The surface this binder covers is a patchwork: one face of a helix, the strand leading into it, and a few residues near the start of the target's chain. Leucines and aromatic rings sit there alongside charged and polar side chains. The target is a bacterial orphan protein, and the binder is a nanobody of 118 residues.

The target's sequence: MQIKLPLAEEKKLTVLSRIEPGCLGPEGIKHVAAFCEFAQKQLSSLDSDFVHWQLSPRHDKNQAEMQYQLSNKTLSYQQAERYLALFDQSLDTFESHLHEQLAQLIDQYLGQ

The starting nanobody: QVQLVESGGGLVQAGGSLRLSCAASRSIPNILFMGWYRQAPGKQRELVADITINGLTKYADSVKGRFTIARDNAKNTAYLQMNSLKPEDTAVYYCNAAIIGDDEAELWGQGTQVTVSS

Backbone model:
Amino acid sequence: MQIKLPLAEEKKLTVLSRIEPGCLGPEGIKHVAAFCEFAQKQLSSLDSDFVHWQLSPRHDKNQAEMQYQLSNKTLSYQQAERYLALFDQSLDTFESHLHEQLAQLIDQYLGQ
Amino acid sequence: QVQLVESGGGLVQAGGSLRLSCAASRSIPNILFMGWYRQAPGKQRELVADITINGLTKYADSVKGRFTIARDNAKNTAYLQMNSLKPEDTAVYYCNAAIIGDDEAELWGQGTQVTVSS
């Protein structure tokens, strides 16, 4: 039996996007946590039929900026690509669209 | 090494039905994808149907409404119900599986022949 959209919350693809504090300017480390909370609220309707967004500061250079999870397990890049194809999306266009949205939100945060 | 074993292929008249099965040779946890691909002589291998661990499916346009993929996660088995078969469906059908995580290796079966006579 095919599963229809929207997916139940526990079945959604979790997309972690970690924000570099420097993206918010020289004082970014002071504001990045608040920005992530703001941005997560603004993005809550984006692809919400199948995506659960998690935005957080990138505290550590060893953390990936983008990470995809299903059932609390991390997907490889190829697995994320194959999963998004179920929704007629490519990973490249998915990430580009997110990054465009984030750039707009950063501009709003900075008063631009 | 784990292998996928296909069964259920054969010769069938147009308009008929077949049910393909694909099982892992031993228990494998966390198979993210199980899928069916097919290859006719002289043609490229194409996706027929794909199904995730959480039940999301994708079908080739040419088989939508006629084919249904299902999986039994406890048995690590996928099924392809093929109804209203056409001669154009004649191909070797391959099962594929991908295990969740950072492994890039996919598992493939050796294939099962499906032949649809007019």

Numbering runs sequentially along each chain, with no antibody scheme applied. Every structure here is computed, and every effect comes from comparing predicted interfaces, so nothing has been measured. Each mutant is built on the best design so far and judged against it. Edits always refer to the binder.

The first mutant, p.Asn30Gln, is predicted to bind about as tightly as the starting design. Asn30, in CDR1, rests against the target's Lys73. Glutamine offers the same amide on a longer arm but finds no lasting partner, and the binder's Leu32 also lets go of the target's Leu75. These contacts seem to count for little here, and the starting design stays.

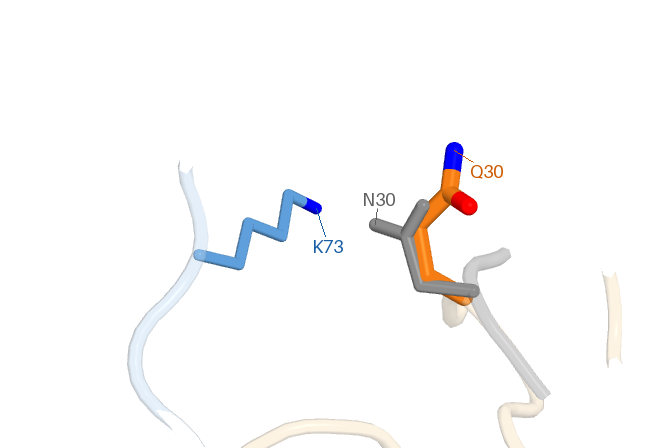
The edit p.Asn30Gln beside the target's Lys73, with the old side chain in gray, the new one in orange and the target in blue. Here and below, any dashes link polar atoms that lie close in one sampled model; the description keeps to bonds found in a majority of the models.

It would seem that p.Tyr59Asn leaves predicted affinity about where it was. This CDR2 tyrosine lies against the target's Gln2, and the smaller asparagine holds on to nothing. The contact looks dispensable, but dropping it brings no gain, so the edit is not kept.

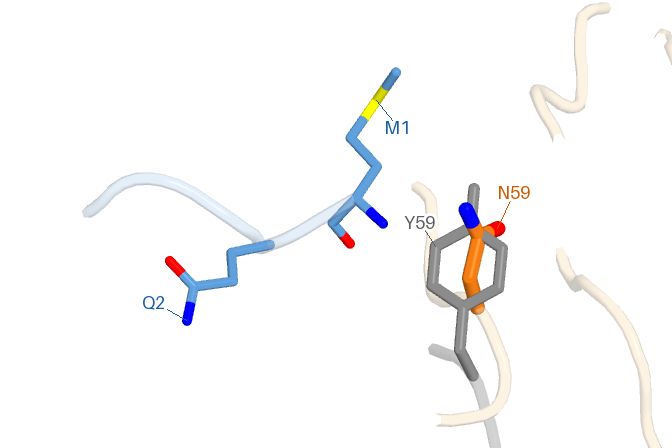
The edit p.Tyr59Asn with the target's Met1 and Gln2.

If the binder is given p.Asp50Trp, it is predicted to bind worse. Asp50, in CDR2, forms a salt bridge with Arg82 on the target's helix. Tryptophan removes the negative charge and adds a great deal of bulk, either of which could do the damage. The model cannot place this mutant reliably, so its contacts are unknown.

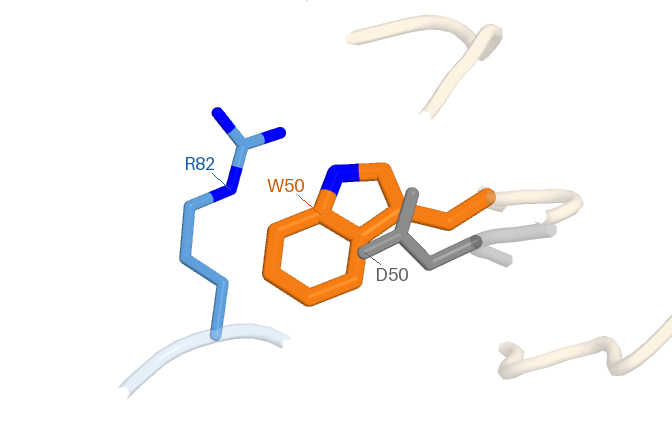
The edit p.Asp50Trp with the target's Arg82.

In the modelled complex, p.Ile100Asn raises affinity by a large margin. Ile100, in CDR3, leans on the target's Lys73 and Leu75, while asparagine only grazes Lys73, Thr74 and Gln79. The binder's Leu32 trades the target's Gln79 for Lys73, its Asn54 loses a hydrogen bond to the target's Tyr83, and its Leu56 leaves the target's Ile3. These contacts don't explain the gain, though a small polar residue may let the loop settle more comfortably. This becomes the best design so far.

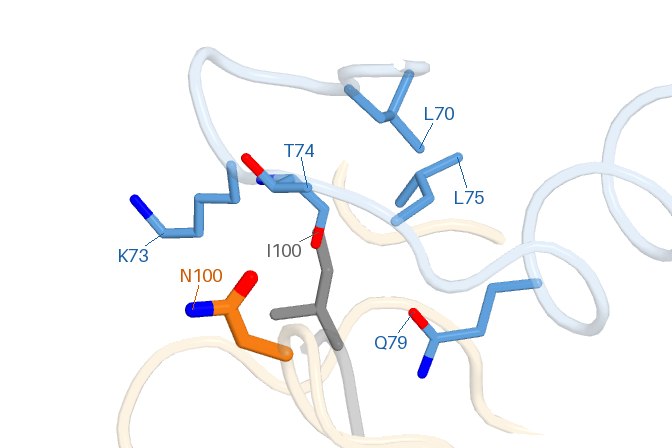
The edit p.Ile100Asn with the target's Leu70, Lys73, Thr74, Leu75 and Gln79.

For p.Ile53Leu together with p.Leu56Lys, we'd expect much weaker binding. Both sit in CDR2, where Ile53 brushes the target's Leu70 and Ser71, and Leu56 nestles against its Leu7, Tyr83 and Leu86. No trustworthy arrangement emerges for the mutant. Putting a charge into that greasy patch is the obvious suspect, but the pair can't tell us which edit is responsible.

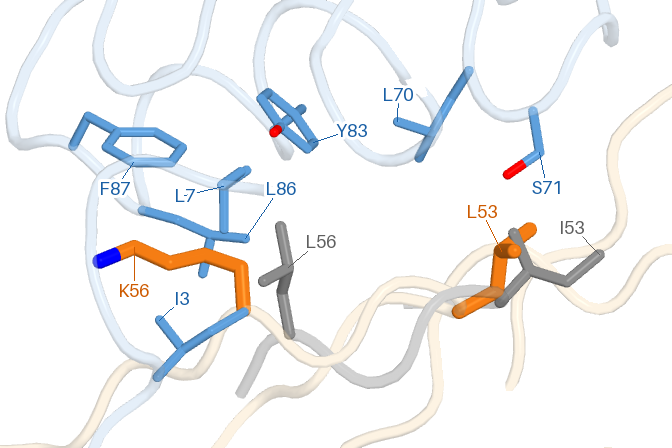
The edits p.Leu56Lys and p.Ile53Leu with the target's Ile3, Leu7, Leu70, Ser71, Tyr83, Leu86 and Phe87.

The p.Phe33Ile mutant is predicted to bind far less tightly than the best design so far. The CDR1 phenylalanine lies across Gln79, Arg82 and Tyr83 of the target's helix, and without it the model is unsure where the binder belongs. Isoleucine is also hydrophobic, so the missing ingredient is probably the ring's reach and flat face.

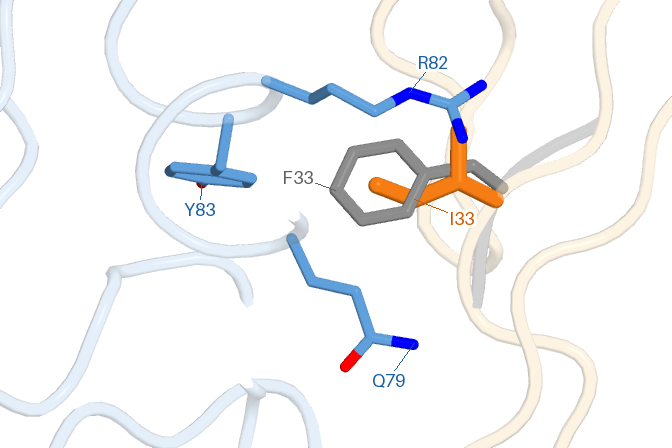
The edit p.Phe33Ile with the target's Gln79, Arg82 and Tyr83.

It appears that p.Leu56Met with p.Thr57Met lowers computed affinity. Where Leu56 meets the target's Leu7, Tyr83 and Leu86, methionine meets Ile3 and Leu7, giving up the helix. Position 57 skims the target's Met1, Ile3 and Leu86 either way, and a new backbone hydrogen bond from the binder's Asn100 to the target's Gln79 does not rescue the pair. A branched leucine may fit better than a flexible chain, although neither edit is tested alone.

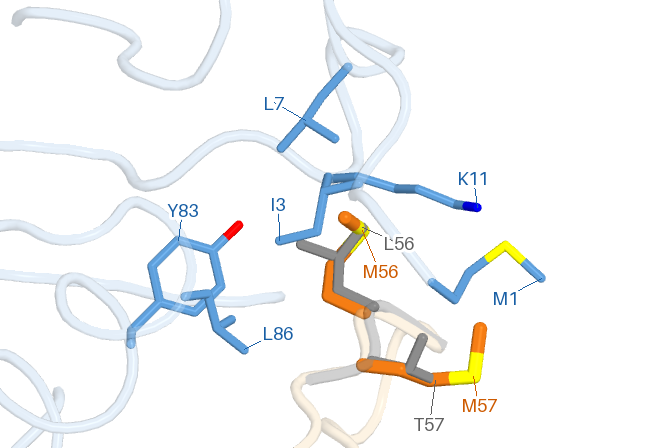
The edits p.Leu56Met and p.Thr57Met with the target's Met1, Ile3, Leu7, Lys11, Tyr83 and Leu86.

Give the binder p.Leu32Pro and p.Thr57Ser, and it is expected to bind worse. In CDR1, proline contacts the target's Leu75 where leucine contacted Lys73, while Ser57 stays as peripheral as threonine. The binder's Glu104 reaches the target's Ser76, but its Lys58 loses a salt bridge to the target's Asp88. Proline's constraint on the backbone could be the trouble, though the blame can't be divided. Asn100 remains the only edit carried forward.

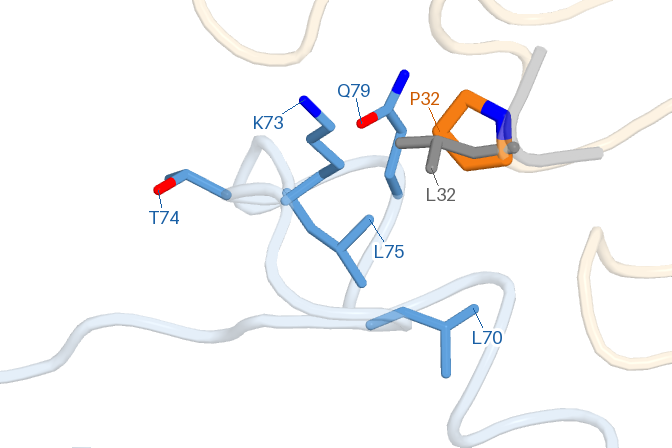
The edit p.Leu32Pro with the target's Leu70, Lys73, Thr74, Leu75 and Gln79.

Within the complex, p.Thr52Trp plus p.Thr57Met is predicted to enhance affinity. Thr52, in CDR2, contacts just the target's Tyr83, whereas tryptophan spans Leu70, Arg82, Tyr83 and Leu86, linking strand and helix. The binder's Leu32 and Ile53 also draw onto the strand, while its Phe33 leaves the target's Tyr83 and its Lys58 loses the bridge to the target's Asp88. Met57 hardly meets the target, so the broad ring is the likelier contributor, though that is an inference. Both edits join the best design so far.

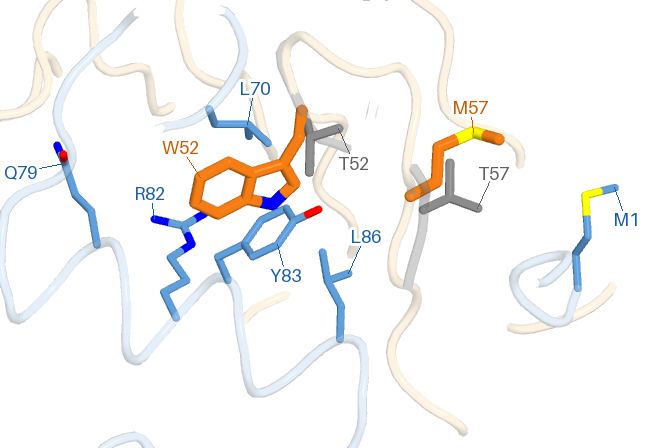
The edits p.Thr52Trp and p.Thr57Met with the target's Met1, Leu70, Gln79, Arg82, Tyr83 and Leu86.

For p.Asn30Gln on this new background, we'd expect binding on par with the best design so far. Asn30 now makes a backbone hydrogen bond to the target's Lys73, which glutamine merely brushes. Once again the position seems indifferent to the swap, and asparagine stays.

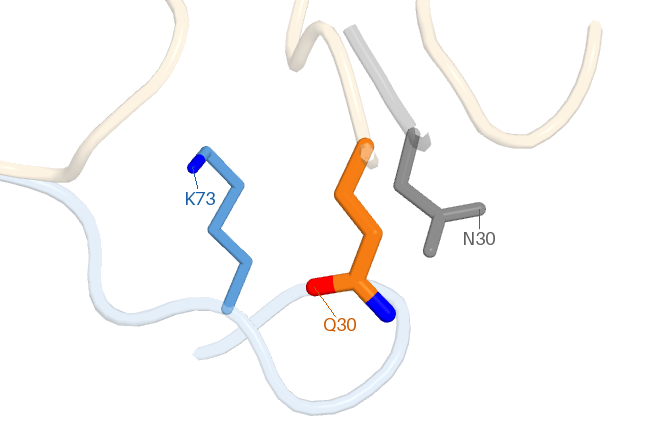
The edit p.Asn30Gln with the target's Lys73.

The p.Leu56Arg mutant binds far less tightly in the prediction. Leu56 is by now surrounded by the target's Ile3, Leu7, Tyr83, Leu86 and Phe87, while arginine makes only glancing contact with Gln2, Ile3, Tyr83 and Leu86. A charged group is costly to take out of water, and this hydrophobic pocket apparently offers little in return. As a lone edit, it supports the earlier suspicion about lysine.

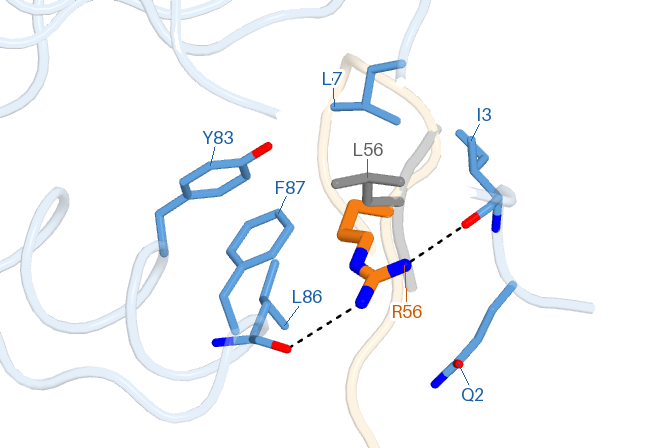
The edit p.Leu56Arg with the target's Gln2, Ile3, Leu7, Tyr83, Leu86 and Phe87.

It would seem that p.Trp52Gly with p.Lys58His leaves predicted affinity much lower. Glycine retains only a faint touch on the target's Leu86, and the binder's Leu32 and Ile53 lose contacts along the strand, though its Phe33 regains the target's Tyr83. Further along CDR2, histidine preserves lysine's hydrogen bond to the backbone of the target's Ala85 and its contact with Leu86. That points to the missing tryptophan, without clearing the histidine.

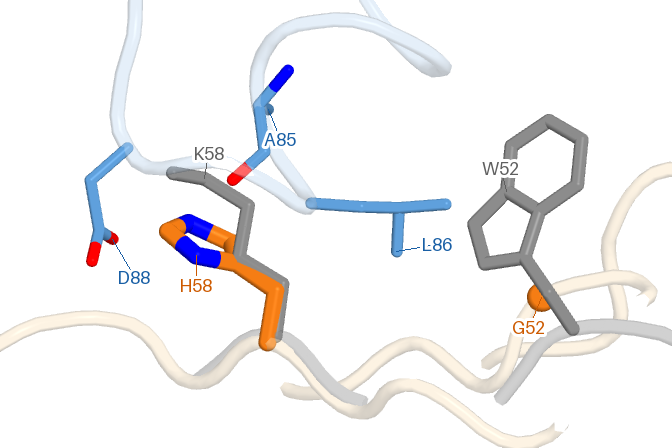
The edits p.Trp52Gly and p.Lys58His with the target's Ala85, Leu86 and Asp88, the old binder laid onto the new pose.

If the binder is given p.Lys58Tyr, it is predicted to bind better. Tyrosine gives up the hydrogen bond to the target's Ala85 but stays against Leu86. The binder's framework residue Leu47 comes to rest on the target's Arg82, while its Gly101 loses a backbone hydrogen bond with the target's Ser76. A rigid ring may cover the leucine better than a mobile lysine does and help seat the framework on the helix. Tyr58 is carried forward into the best design so far.

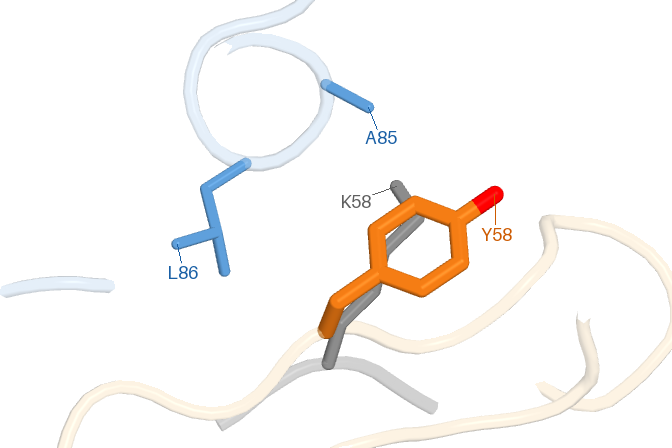
The edit p.Lys58Tyr with the target's Ala85 and Leu86.

For the bound nanobody, p.Gly101Ile with p.Asp103Glu is computed to reduce affinity sharply. In CDR3, Gly101 hovers near the target's strand and Gln79, and Asp103 hydrogen-bonds to the target's Ser76 and lies against Gln78. Neither replacement keeps a stable contact. The binder's Ile99 and Asn100 also lose their backbone hydrogen bonds to the target's Lys73 and Gln79, and its Ile53 leaves Lys73, although its Lys64 picks up the target's Met1. The loop may need glycine's flexibility, aspartate's shorter reach, or both.

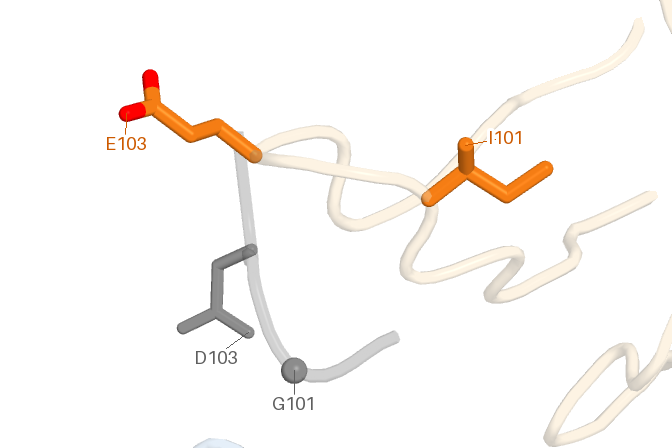
The edits p.Asp103Glu and p.Gly101Ile, with the old binder laid onto the new pose and no target residue close enough to draw.

With p.Trp52Asp, we'd expect binding to be far weaker than that of the best design so far. Tryptophan presses on the target's Leu70, Arg82 and Tyr83, whereas aspartate scarcely reaches Leu70, Tyr83 and Leu86. The binder shifts, and its framework residues Tyr37 and Leu47 lose hold of the target's Arg82. Even with that arginine nearby, a small acid seems a poor substitute for a broad hydrophobic surface.

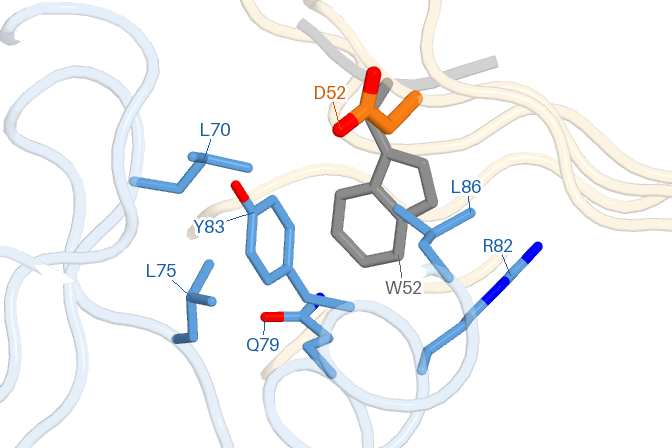
The edit p.Trp52Asp with the target's Leu70, Leu75, Gln79, Arg82, Tyr83 and Leu86.

The mutant carrying p.Tyr58Lys and p.Asn100Leu is predicted to bind much less tightly. Lysine still meets the target's Leu86, but the binder's Leu47 comes off the target's Arg82. Leu100 leans on the target's Lys73 instead of making asparagine's backbone hydrogen bond to Gln79, and neighboring contacts reshuffle. One edit undoes an earlier gain and the other restores a hydrophobic residue like the original isoleucine, so both plausibly contribute.

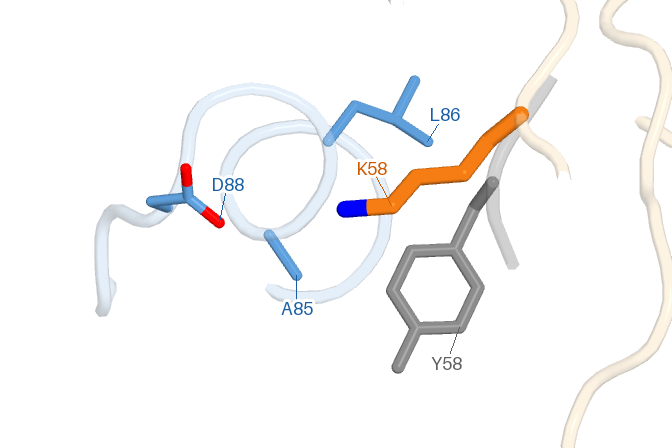
The edit p.Tyr58Lys with the target's Ala85, Leu86 and Asp88.

It appears that p.Trp52Thr with p.Met57Thr, which restores both starting threonines, leaves modelled affinity far lower. Position 52 shrinks back to contacting the target's Tyr83 alone, and position 57 remains marginal. The binder's Asn30, Phe33 and Ile99 gain contacts, but its Tyr37 and Leu47 release the target's Arg82, just as they do with aspartate at 52. The shared loss suggests that tryptophan helps hold the framework against the helix.

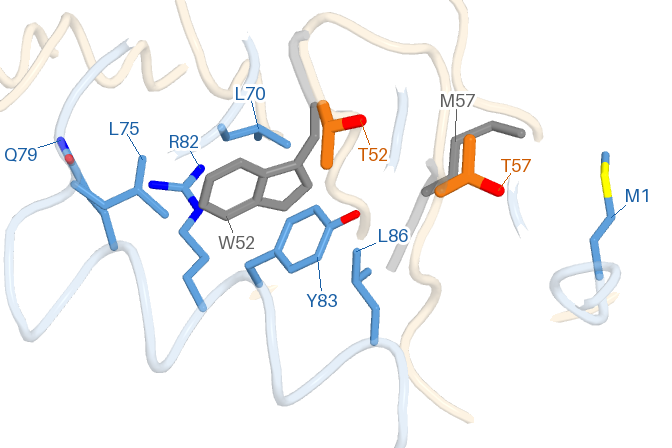
The edits p.Trp52Thr and p.Met57Thr with the target's Met1, Leu70, Leu75, Gln79, Arg82, Tyr83 and Leu86.

Given p.Leu56Gln, the binder is expected to bind worse. Glutamine keeps the target's Leu7 and Tyr83 but loses Ile3, Leu86 and Phe87. The penalty is milder than arginine's on the earlier background, which fits a pocket that prefers leucine and tolerates a neutral amide better than a charge.

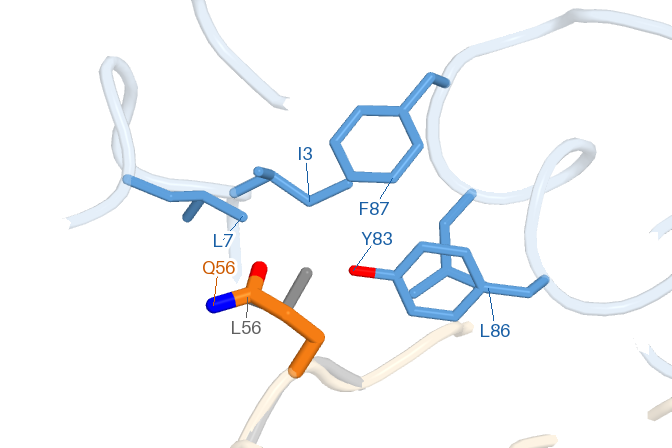
The edit p.Leu56Gln with the target's Ile3, Leu7, Tyr83, Leu86 and Phe87.

In complex with the target, p.Tyr58Ala is predicted to reduce affinity. Alanine still contacts the target's Leu86, but the binder's Leu47 again slips off the target's Arg82. Tyrosine's advantage therefore seems to come from the ring itself, beyond simply removing lysine's charge.

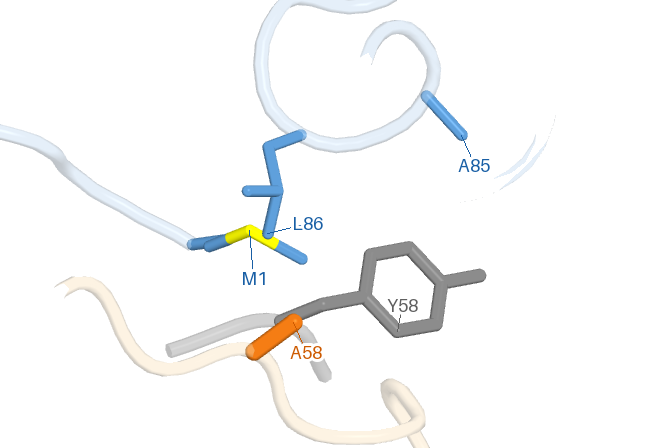
The edit p.Tyr58Ala with the target's Met1, Ala85 and Leu86.

The best design overall carries p.Thr52Trp, p.Thr57Met, p.Lys58Tyr and p.Ile100Asn. It is predicted to bind far better than the starting nanobody, and its interface is modelled with confidence.

Its sequence: QVQLVESGGGLVQAGGSLRLSCAASRSIPNILFMGWYRQAPGKQRELVADIWINGLMYYADSVKGRFTIARDNAKNTAYLQMNSLKPEDTAVYYCNAAINGDDEAELWGQGTQVTVSS

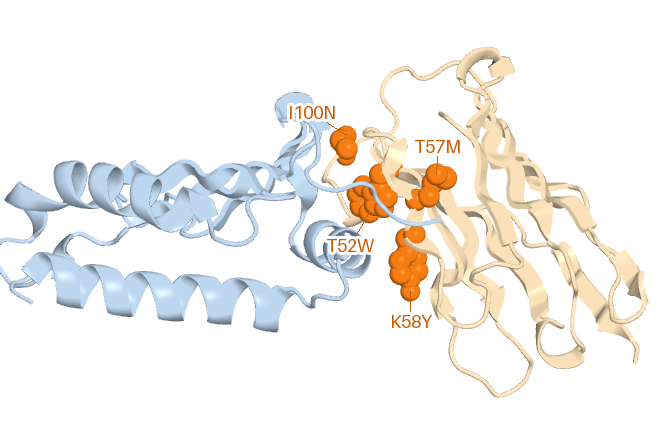
The final complex, with the target in pale blue, the binder in pale orange and the side chains that differ from the start as orange spheres.

So what does this target want? The predictions favor a binder that gathers around the target's Arg82 and Tyr83. The arginine takes a salt bridge from the binder's Asp50, hydrogen bonds from Tyr37 and Asn96, and cover from Phe33, Leu47 and Trp52. That argues for keeping an acid at binder position 50 and an aromatic ring at 33, with a large ring at 52 reaching across to the target's Leu70 and Tyr83.

Next door, the pocket formed by the target's Ile3, Leu7, Tyr83, Leu86 and Phe87 favors leucine at binder position 56, and its Leu86 favors tyrosine at 58. In CDR3, the models prefer asparagine at 100 over a greasy side chain, with Gly101 and Asp103 left as they are. Binder positions 30 and 59 tolerate the swaps tried, and Met57 has no demonstrated benefit of its own.

The things to avoid, by these predictions, are charged or polar residues at 56, small ones at 52, losing the rings at 33 and 58, bulk in place of the acid at 50, and enlarging 101 and 103 together.